Interviewer: Which surface of the target does this binder cover?

Designer: The target is the phosphocarrier protein HPr, and the binder is an antibody Fv. It covers a face made of helices, with exposed leucine and isoleucine side chains, and extends over the more polar strands and loops beside them. Nothing here is measured in a lab: both the structures and the effects of the edits are computed.

Interviewer: The target sequence is: MKNIIVHVPFEEGLHARPASEITKLCQKFVSDITFIKDTTQIDPKSILGILTLGAGKGDEIRVEVSGEDEEEAVKAIEEFFKEA

The starting heavy and light chains are: VH: QVQLVESGGGVVRPGRSLRLSCAASGFTFSKYYFNWVRQAPGKGLEWVAYISGGGGIKYYRDSVKGRFTISRDDSKNTLYLQMNSLRTEDTAVYYCARQPDLTIDDDGNVEYTVVWGLGTTVTVSS VL: DIVMTQSPLSLSVTPGEPASISCRSSQSLLVSDGINLLDWYLQKPGHSPQLLIYLASNRYSGVPDRFSGSGSGTEYTLKISRVEAEDVGVYYCMQLSPLSTTFGQGTKLEIK

Predicted structure:
């Protein structure tokens, strides 16, 4: 299992466009992925999951990844969120 | 076509167990997450349990925590509800339902799909 | 959990007349891009629930245009412009927030 912390760089938060891109990215991996904000946890392989996080610009999201491609998944997710 | 079919309902005494199954076909089961929803005779719809696409997140209504277990077997395209220590208030029709799937394409077009099973009846009585 | 409260719980309507059902949530269901995570279902006697309106205001495929949904945040309305005999059943609002799905109590619609 790998754990990272990312911050939302998008001015309008995790709105539909970045939510769709995150979903497509996460769906490339067989690992189980969980996004956690405060007490809410969701599966980012679902766009509705991401939208319900209610994450705004600068918000902290903890990402947990577990599976055979977990290192590749973590790297990809980390790179996605570096945009600011 | 896309469908969900429940089975495993029946008549049992209080304190006994039942295992419900929900067989899925026509879609990639592993990409979706699911709910069990129940409806007591003459009553409204009541959410029971949720399981995520990876199976790593499970959540239950308070009245069934510790007694019911939701699970999935992606190799068999099957969702399960293990119901232990059944009570008369658990008497209901149990539906499996795929969590609504929302997709938004590059042009902003929205696609929204829902799938419900037909239900299986559980009766808990002396 | 998010509590969903419907009113009225029962309606008796003359065919051809309008009907209106309201749903209130204990927390806002509005997320980014103006999306409200609320669906409306009809359950006809002896059937599983069928989707009418998704994301507050969008008619699902095959649903007649006499059905419409509106609202945002914590208050939502389902309207039927002209009630027909086939509209008999119980109407539910359902919220889509993470970890759980919750329903309103239901509104039973009958024909006078």
């Amino acid at each position: 299992m790998k754990n990272i912390i990312v911050h939302v760089p998008f001015e309008e938060g995790l709105h539909a466009r970045p939510a769709s891109e995150i979903t497509k990215l996460c769906q490339k991996f067989v690992s189980d992925i969980t996004f956690i904000k405060d007490t809410t946890q969701i599966d980012p392989k679902s766009i509705l999951g991401i939208l319900t996080l209610g994450a705004g610009k600068g918000d902290e999201i903890r990402v947990e990844v577990s599976g055979e491609d977990e290192e590749e998944a973590v790297k990809a997710i980390e790179e996605f969120f570096k945009e600011a | 076509q896309v469908q969900l079919v429940e089975s495993g309902g029946g008549v049992v005494r209080p304190g006994r167990s039942l295992r419900l199954s929900c067989a899925a076909s026509g879609f990639t089961f592993s990409k979706y997450y699911f709910n069990w929803v129940r409806q007591a005779p003459g009553k409204g719809l009541e959410w029971v349990a949720y399981i995520s696409g990876g199976g790593g997140i499970k959540y239950y209504r308070d009245s069934v925590k510790g007694r019911f277990t939701i699970s999935r077997d992606d190799s068999k395209n099957t969702l399960y509800l293990q119901m232990n220590s059944l009570r008369t208030e658990d008497t209901a029709v149990y539906y499996c339902a795929r969590q609504p799937d929302l997709t938004i394409d590059d042009d902003g077009n929205v696609e929204y799909t829902v799938v419900w099973g037909l239900g299986t009846t559980v009766t808990v009585s002396s | 959990d998010i509590v969903m409260t419907q009113s009225p719980l029962s309606l008796s309507v003359t065919p051809g007349e309008p009907a209106s059902i309201s749903c209130r949530s204990s927390q806002s269901l509005l997320v980014s891009d103006g999306i409200n995570l609320l669906d409306w279902y009809l359950q006809k006697p002896g059937h599983s629930p069928q989707l009418l309106i998704y994301l507050a205001s969008n008619r699902y495929s095959g649903v007649p245009d006499r059905f419409s949904g509106s609202g945002s945040g914590t208050e939502y309305t389902l309207k039927i412009s002209r009630v027909e005999a086939e509209d008999v059943g119980v109407y539910y609002c359902m919220q889509l927030s993470p970890l759980s799905t919750t329903f309103g109590q239901g509104t039973k619609l009958e024909i006078k």

Numbering is sequential along each chain and follows no antibody scheme. How does this design sit on HPr?

Designer: In CDR-H3, heavy-chain L102 rests on target I47 and L48, and heavy-chain I104 also meets I47. Heavy-chain Y33 lies against target S46, and heavy-chain I57 against target I42. The light chain covers target H15, A16, L51 and T52. This is the first baseline, meaning the best design so far, against which each mutant is compared.

Interviewer: What does heavy-chain P100→V do in CDR-H3?

Designer: Predicted binding is unchanged. The proline only grazes target L48, whereas valine packs against it. A branched hydrocarbon suits a leucine neighbour, but the closer contact brings no evident gain, so the baseline keeps proline.

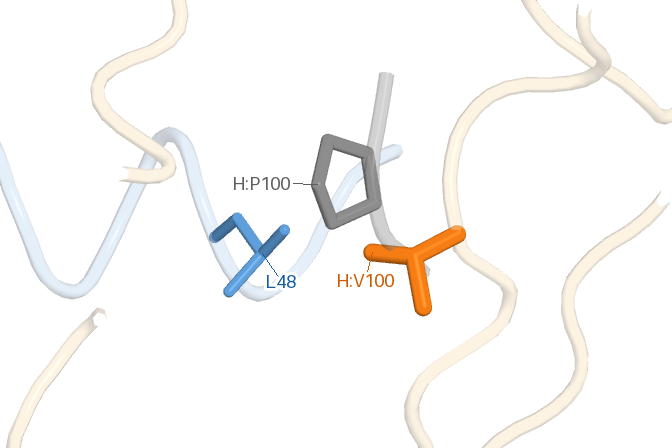
Heavy-chain P100→V beside target L48, with the old side chain in gray, the new one in orange and the target's residues in blue. Throughout, dashed lines are the polar contacts of just the one model drawn; the description keeps to bonds found in a majority of the models.

Interviewer: And heavy-chain D106→E, further along that loop?

Designer: The predicted effect is neutral. Aspartate has a faint contact with target K24, and the longer glutamate has a faint one with target R17 instead. Either way, an acid lies near a basic residue without firmly engaging it. Heavy-chain Y33 gains a hydrogen bond to the backbone of target K45, and heavy-chain S52 meets target D43, but the edit is not kept.

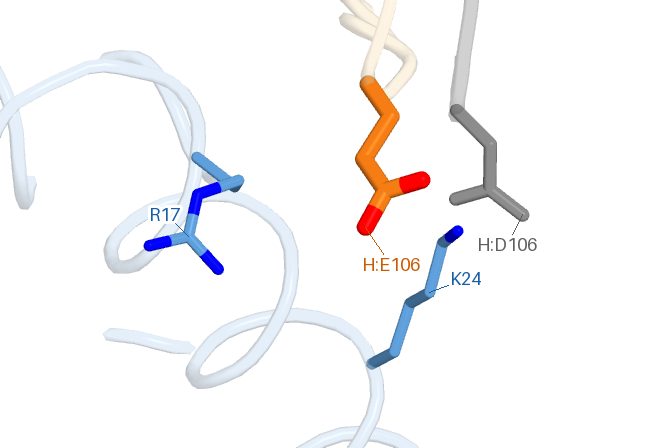
Heavy-chain D106→E with target R17 and K24.

Interviewer: How does heavy-chain I104→Y fare?

Designer: It leaves predicted binding about the same. Tyrosine lies against target I47 as isoleucine does, which suggests that its ring can supply similar nonpolar surface. Elsewhere, the backbones of heavy-chain G54 and G56 form hydrogen bonds to target D32, while heavy-chain I57 loses its contact with target I42. Isoleucine stays.

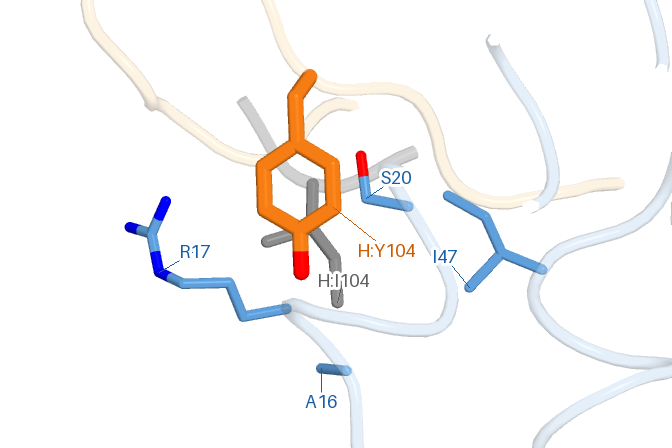
Heavy-chain I104→Y among target A16, R17, S20 and I47.

Interviewer: What about heavy-chain D101→Y, also in CDR-H3?

Designer: The modelled interface improves, and this mutant becomes the baseline. Aspartate has no consistent contact with the target, and tyrosine just reaches target Q27. So light a touch hardly explains the result. Removing a charge or adding a ring may help the loop settle, but that is an inference.

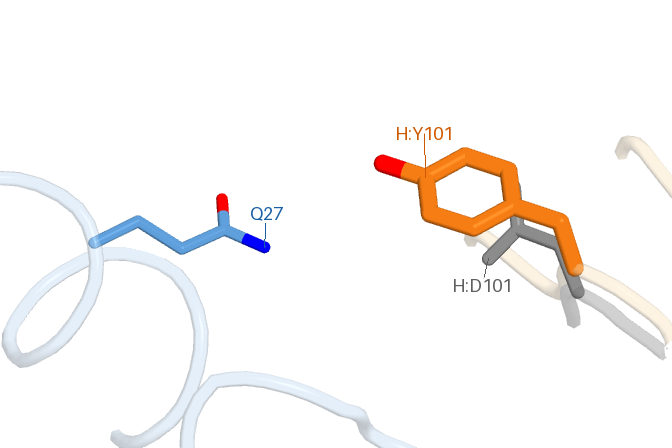
Heavy-chain D101→Y beside target Q27.

Interviewer: In CDR-H2, what happens with heavy-chain I57→Q?

Designer: Predicted binding is reduced. In the current baseline, the isoleucine lies across target Q41, I42 and D43, and glutamine retains only D43. The hydrogen bond from heavy-chain Y59 to the backbone of target Q41 disappears, as does a salt bridge between heavy-chain D106 and target K24, although heavy-chain Y33 picks up target K45. A polar amide probably fits this strand less well than a branched hydrocarbon. The baseline keeps isoleucine.

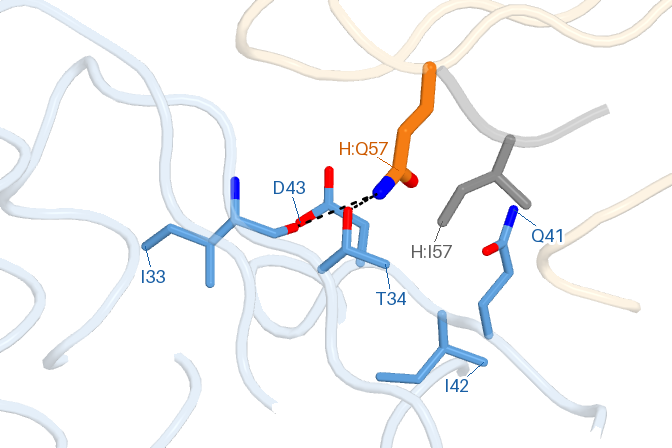
Heavy-chain I57→Q with target T34, Q41, I42 and D43.

Interviewer: What is the result of heavy-chain I104→V?

Designer: The predicted effect is strongly negative, so the edit is dropped. Both residues make a backbone hydrogen bond to target S20, but valine, one carbon smaller, no longer packs against target I47. A new contact between heavy-chain I57 and target T34 does not make up for it. Isoleucine and tyrosine both reach target I47 and fare alike, so reach seems to matter more here than exact shape.

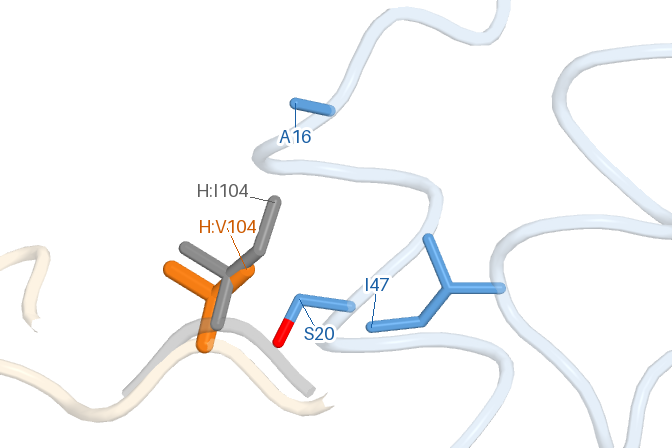
Heavy-chain I104→V with target A16, S20 and I47.

Interviewer: And heavy-chain Y33→E, in CDR-H1?

Designer: Predicted binding is improved, and the edit joins the baseline. Tyrosine hydrogen-bonds to target D43 and lies against both D43 and S46. Glutamate instead hydrogen-bonds to target S46, whose hydroxyl is a good partner for a carboxylate. It also brings a negative charge close to target D43, which would normally be unfavourable.

Around it, the backbone of heavy-chain G53 gains a hydrogen bond to target D43, and heavy-chain Y101 gains one to target Q27. Heavy-chain I57 trades target D43 for T34. The new hydrogen bonds plausibly outweigh the repulsion.

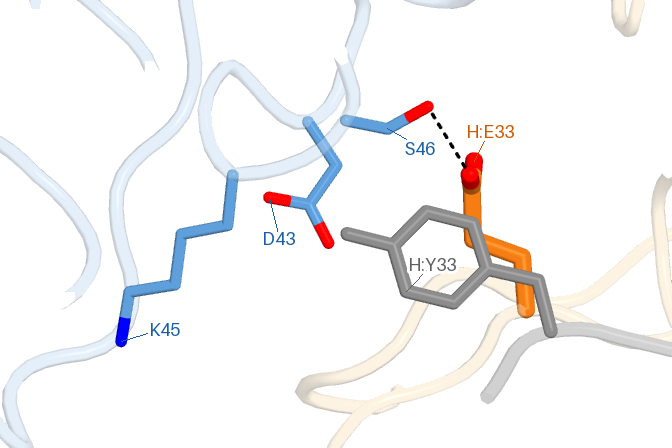
Heavy-chain Y33→E beside target D43, K45 and S46.

Interviewer: What does heavy-chain V114→T change, at the end of CDR-H3?

Designer: The modelled interface holds steady. Neither valine nor the similarly shaped threonine keeps contact with the target, so the hydroxyl has no apparent partner there. Light-chain D33 comes near another acid, target E12, with no evident cost. Valine remains.

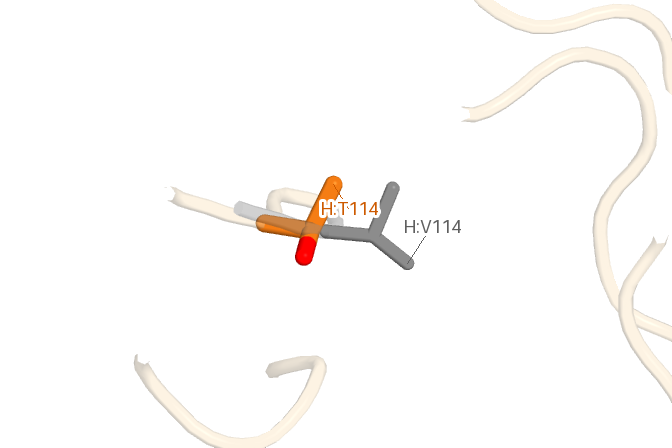
Heavy-chain V114→T, with no target residue near enough to be drawn.

Interviewer: How about heavy-chain Y112→R, in the same loop?

Designer: The modelled interface deteriorates sharply. Tyrosine rests against target L48, while arginine finds no lasting contact. The hydrogen bonds from heavy-chain Y101 to target Q27 and from the heavy-chain I104 backbone to target S20 are also lost, and heavy-chain E33 is no longer close to target D43. A flexible, charged side chain is a poor substitute for a ring beside leucine, and the wider losses suggest that it disturbs how the whole loop sits. Tyrosine is retained.

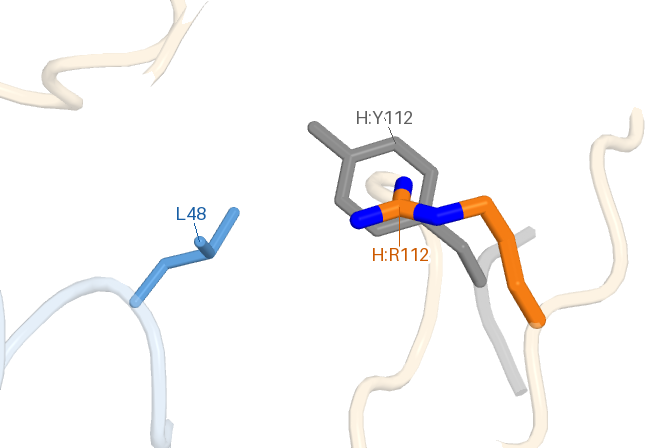
Heavy-chain Y112→R with target L48.

Interviewer: Back in CDR-H2, what follows from heavy-chain G54→S?

Designer: There is no clear change in predicted binding. Glycine skims target D32 and D43, and serine's small side chain settles against D32. Light-chain D33 approaches target E12, and heavy-chain Y112 loses its packing with target L48. That loss is tolerated here, so it probably cannot explain the arginine result alone. The baseline keeps glycine.

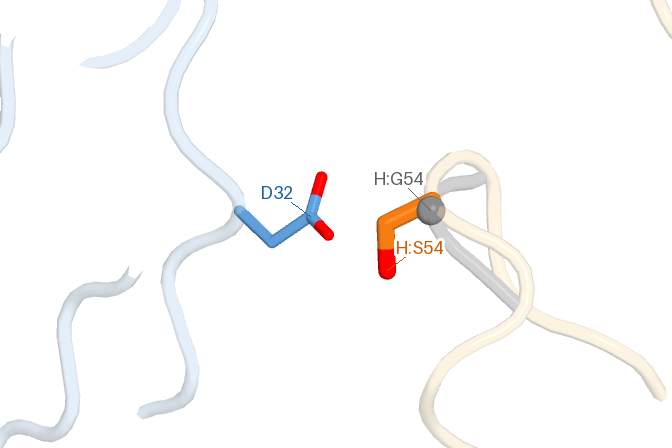
Heavy-chain G54→S beside target D32.

Interviewer: And light-chain S32→G, in CDR-L1?

Designer: Predicted binding stays level. In this baseline, the serine only brushes target E12, L14 and H15, and glycine still brushes H15, so the side chain appears to contribute little. Heavy-chain I57 regains target D43, heavy-chain Y112 slips off target L48, and light-chain D33 nears target E12. The edit is not carried forward.

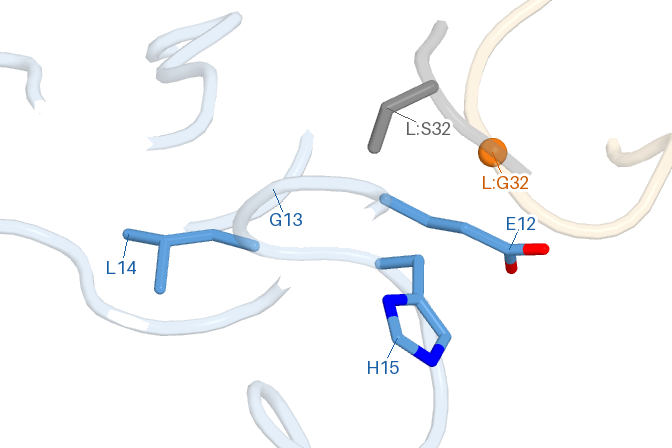
Light-chain S32→G with target E12, G13, L14 and H15.

Interviewer: What happens with heavy-chain I57→L?

Designer: Its predicted effect is neutral, and isoleucine stays. Leucine covers the same target residues, T34, Q41 and I42. Nearby, heavy-chain S52 meets target D43, and the heavy-chain G56 backbone hydrogen-bonds to target D32. Taken with the glutamine mutant, this suggests that the position needs nonpolar bulk but tolerates different branching.

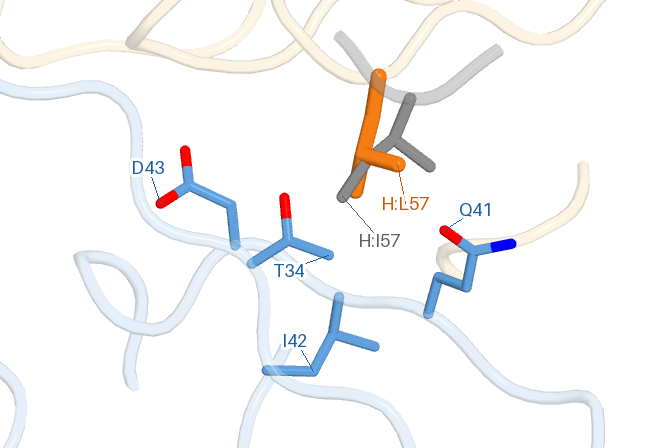
Heavy-chain I57→L with target T34, Q41, I42 and D43.

Interviewer: How does heavy-chain G53→T compare, also in CDR-H2?

Designer: The predicted effect is positive, making this the new baseline. Glycine hydrogen-bonds to target D43 through its backbone alone. Threonine keeps that bond, adds one from its side chain and packs against the same aspartate. Heavy-chain S52 and I57 also close in on target D43. A hydroxyl is a natural donor to a carboxylate, and this snugger fit probably accounts for the gain.

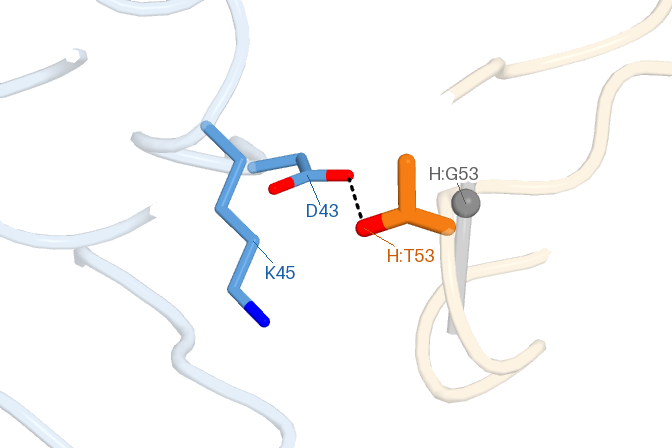
Heavy-chain G53→T beside target D43 and K45.

Interviewer: What about the nearby heavy-chain G56→S?

Designer: Predicted binding is essentially unchanged. Glycine makes no regular contact, and serine only edges up to target D32 and T34. Its hydroxyl seems too peripheral to matter, so glycine remains.

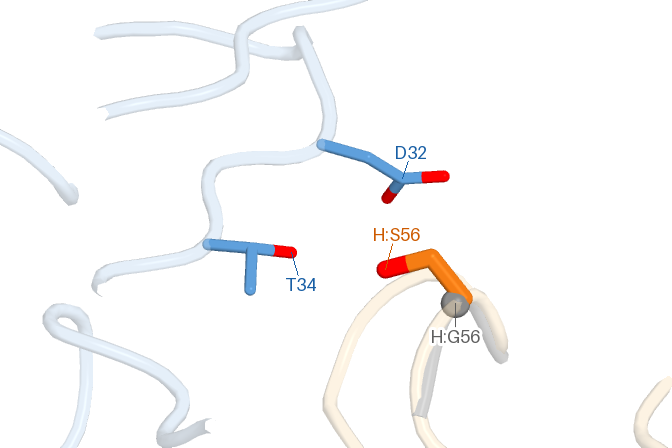
Heavy-chain G56→S with target D32 and T34.

Interviewer: And heavy-chain E33→D?

Designer: That reduces predicted binding. Aspartate remains near the negative charge of target D43 but loses the hydrogen bond to target S46. Being one methylene shorter, it apparently bears the cost of the charge without reaching the partner that offsets it. Glutamate is kept.

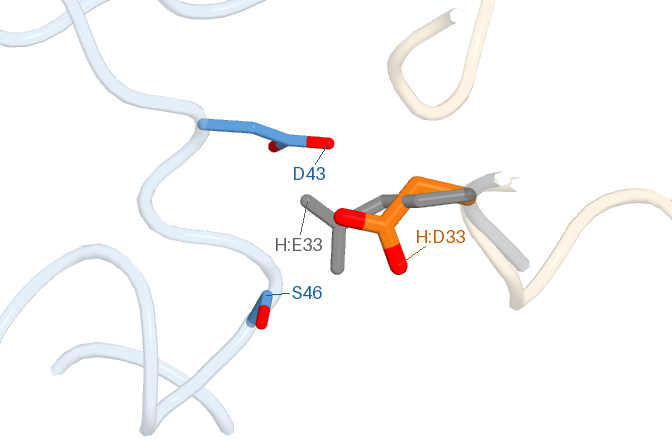
Heavy-chain E33→D beside target D43 and S46.

Interviewer: Which design ranks best overall?

Designer: It is the one combining heavy-chain D101→Y, Y33→E and G53→T with the original light chain. Its predicted binding is greatly improved over the start, and its interface is modelled with confidence.

Its sequences are: VH: QVQLVESGGGVVRPGRSLRLSCAASGFTFSKYEFNWVRQAPGKGLEWVAYISTGGGIKYYRDSVKGRFTISRDDSKNTLYLQMNSLRTEDTAVYYCARQPYLTIDDDGNVEYTVVWGLGTTVTVSS VL: DIVMTQSPLSLSVTPGEPASISCRSSQSLLVSDGINLLDWYLQKPGHSPQLLIYLASNRYSGVPDRFSGSGSGTEYTLKISRVEAEDVGVYYCMQLSPLSTTFGQGTKLEIK

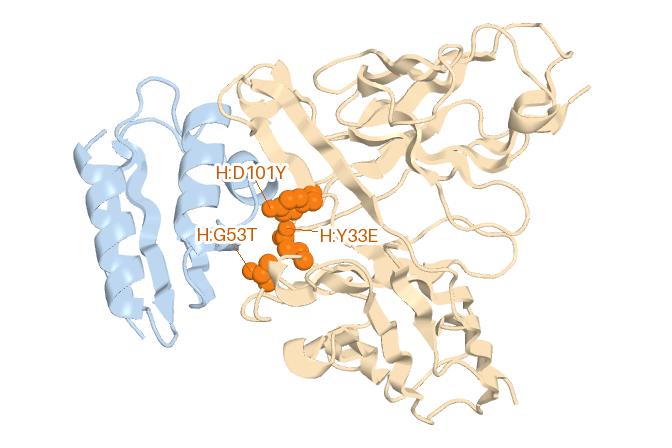
The whole final complex, with the target in pale blue, the binder in pale orange and the side chains that differ from the start as orange spheres.

Interviewer: What does this target want from a binder, then?

Designer: The predictions favor nonpolar cover over the helices, with well-placed hydrogen bonds alongside. Heavy-chain L102 and I104 cover the patch formed by target I47 and L48, and position 104 needs the reach of isoleucine or tyrosine. Tyrosine is preferred to aspartate at heavy-chain 101, where it ends up bonded to target Q27, and to arginine at heavy-chain 112. Heavy-chain D106 pairs with target K24.

Along the strands, they favor isoleucine or leucine at heavy-chain 57. At the adjoining loop, they favor threonine at heavy-chain 53 for target D43, and glutamate at heavy-chain 33 for target S46. Light-chain V31, L37 and P98 cover target L51 and T52, and light-chain D33 bonds to the backbone of target A16, though no mutant tests those positions.

The predictions argue against shortening heavy-chain 104 to valine or heavy-chain 33 to aspartate, and against glutamine at heavy-chain 57 or arginine at heavy-chain 112. An extra contact alone often changes nothing. What they favor is a side chain with both the chemistry to suit its partner and the length to reach it.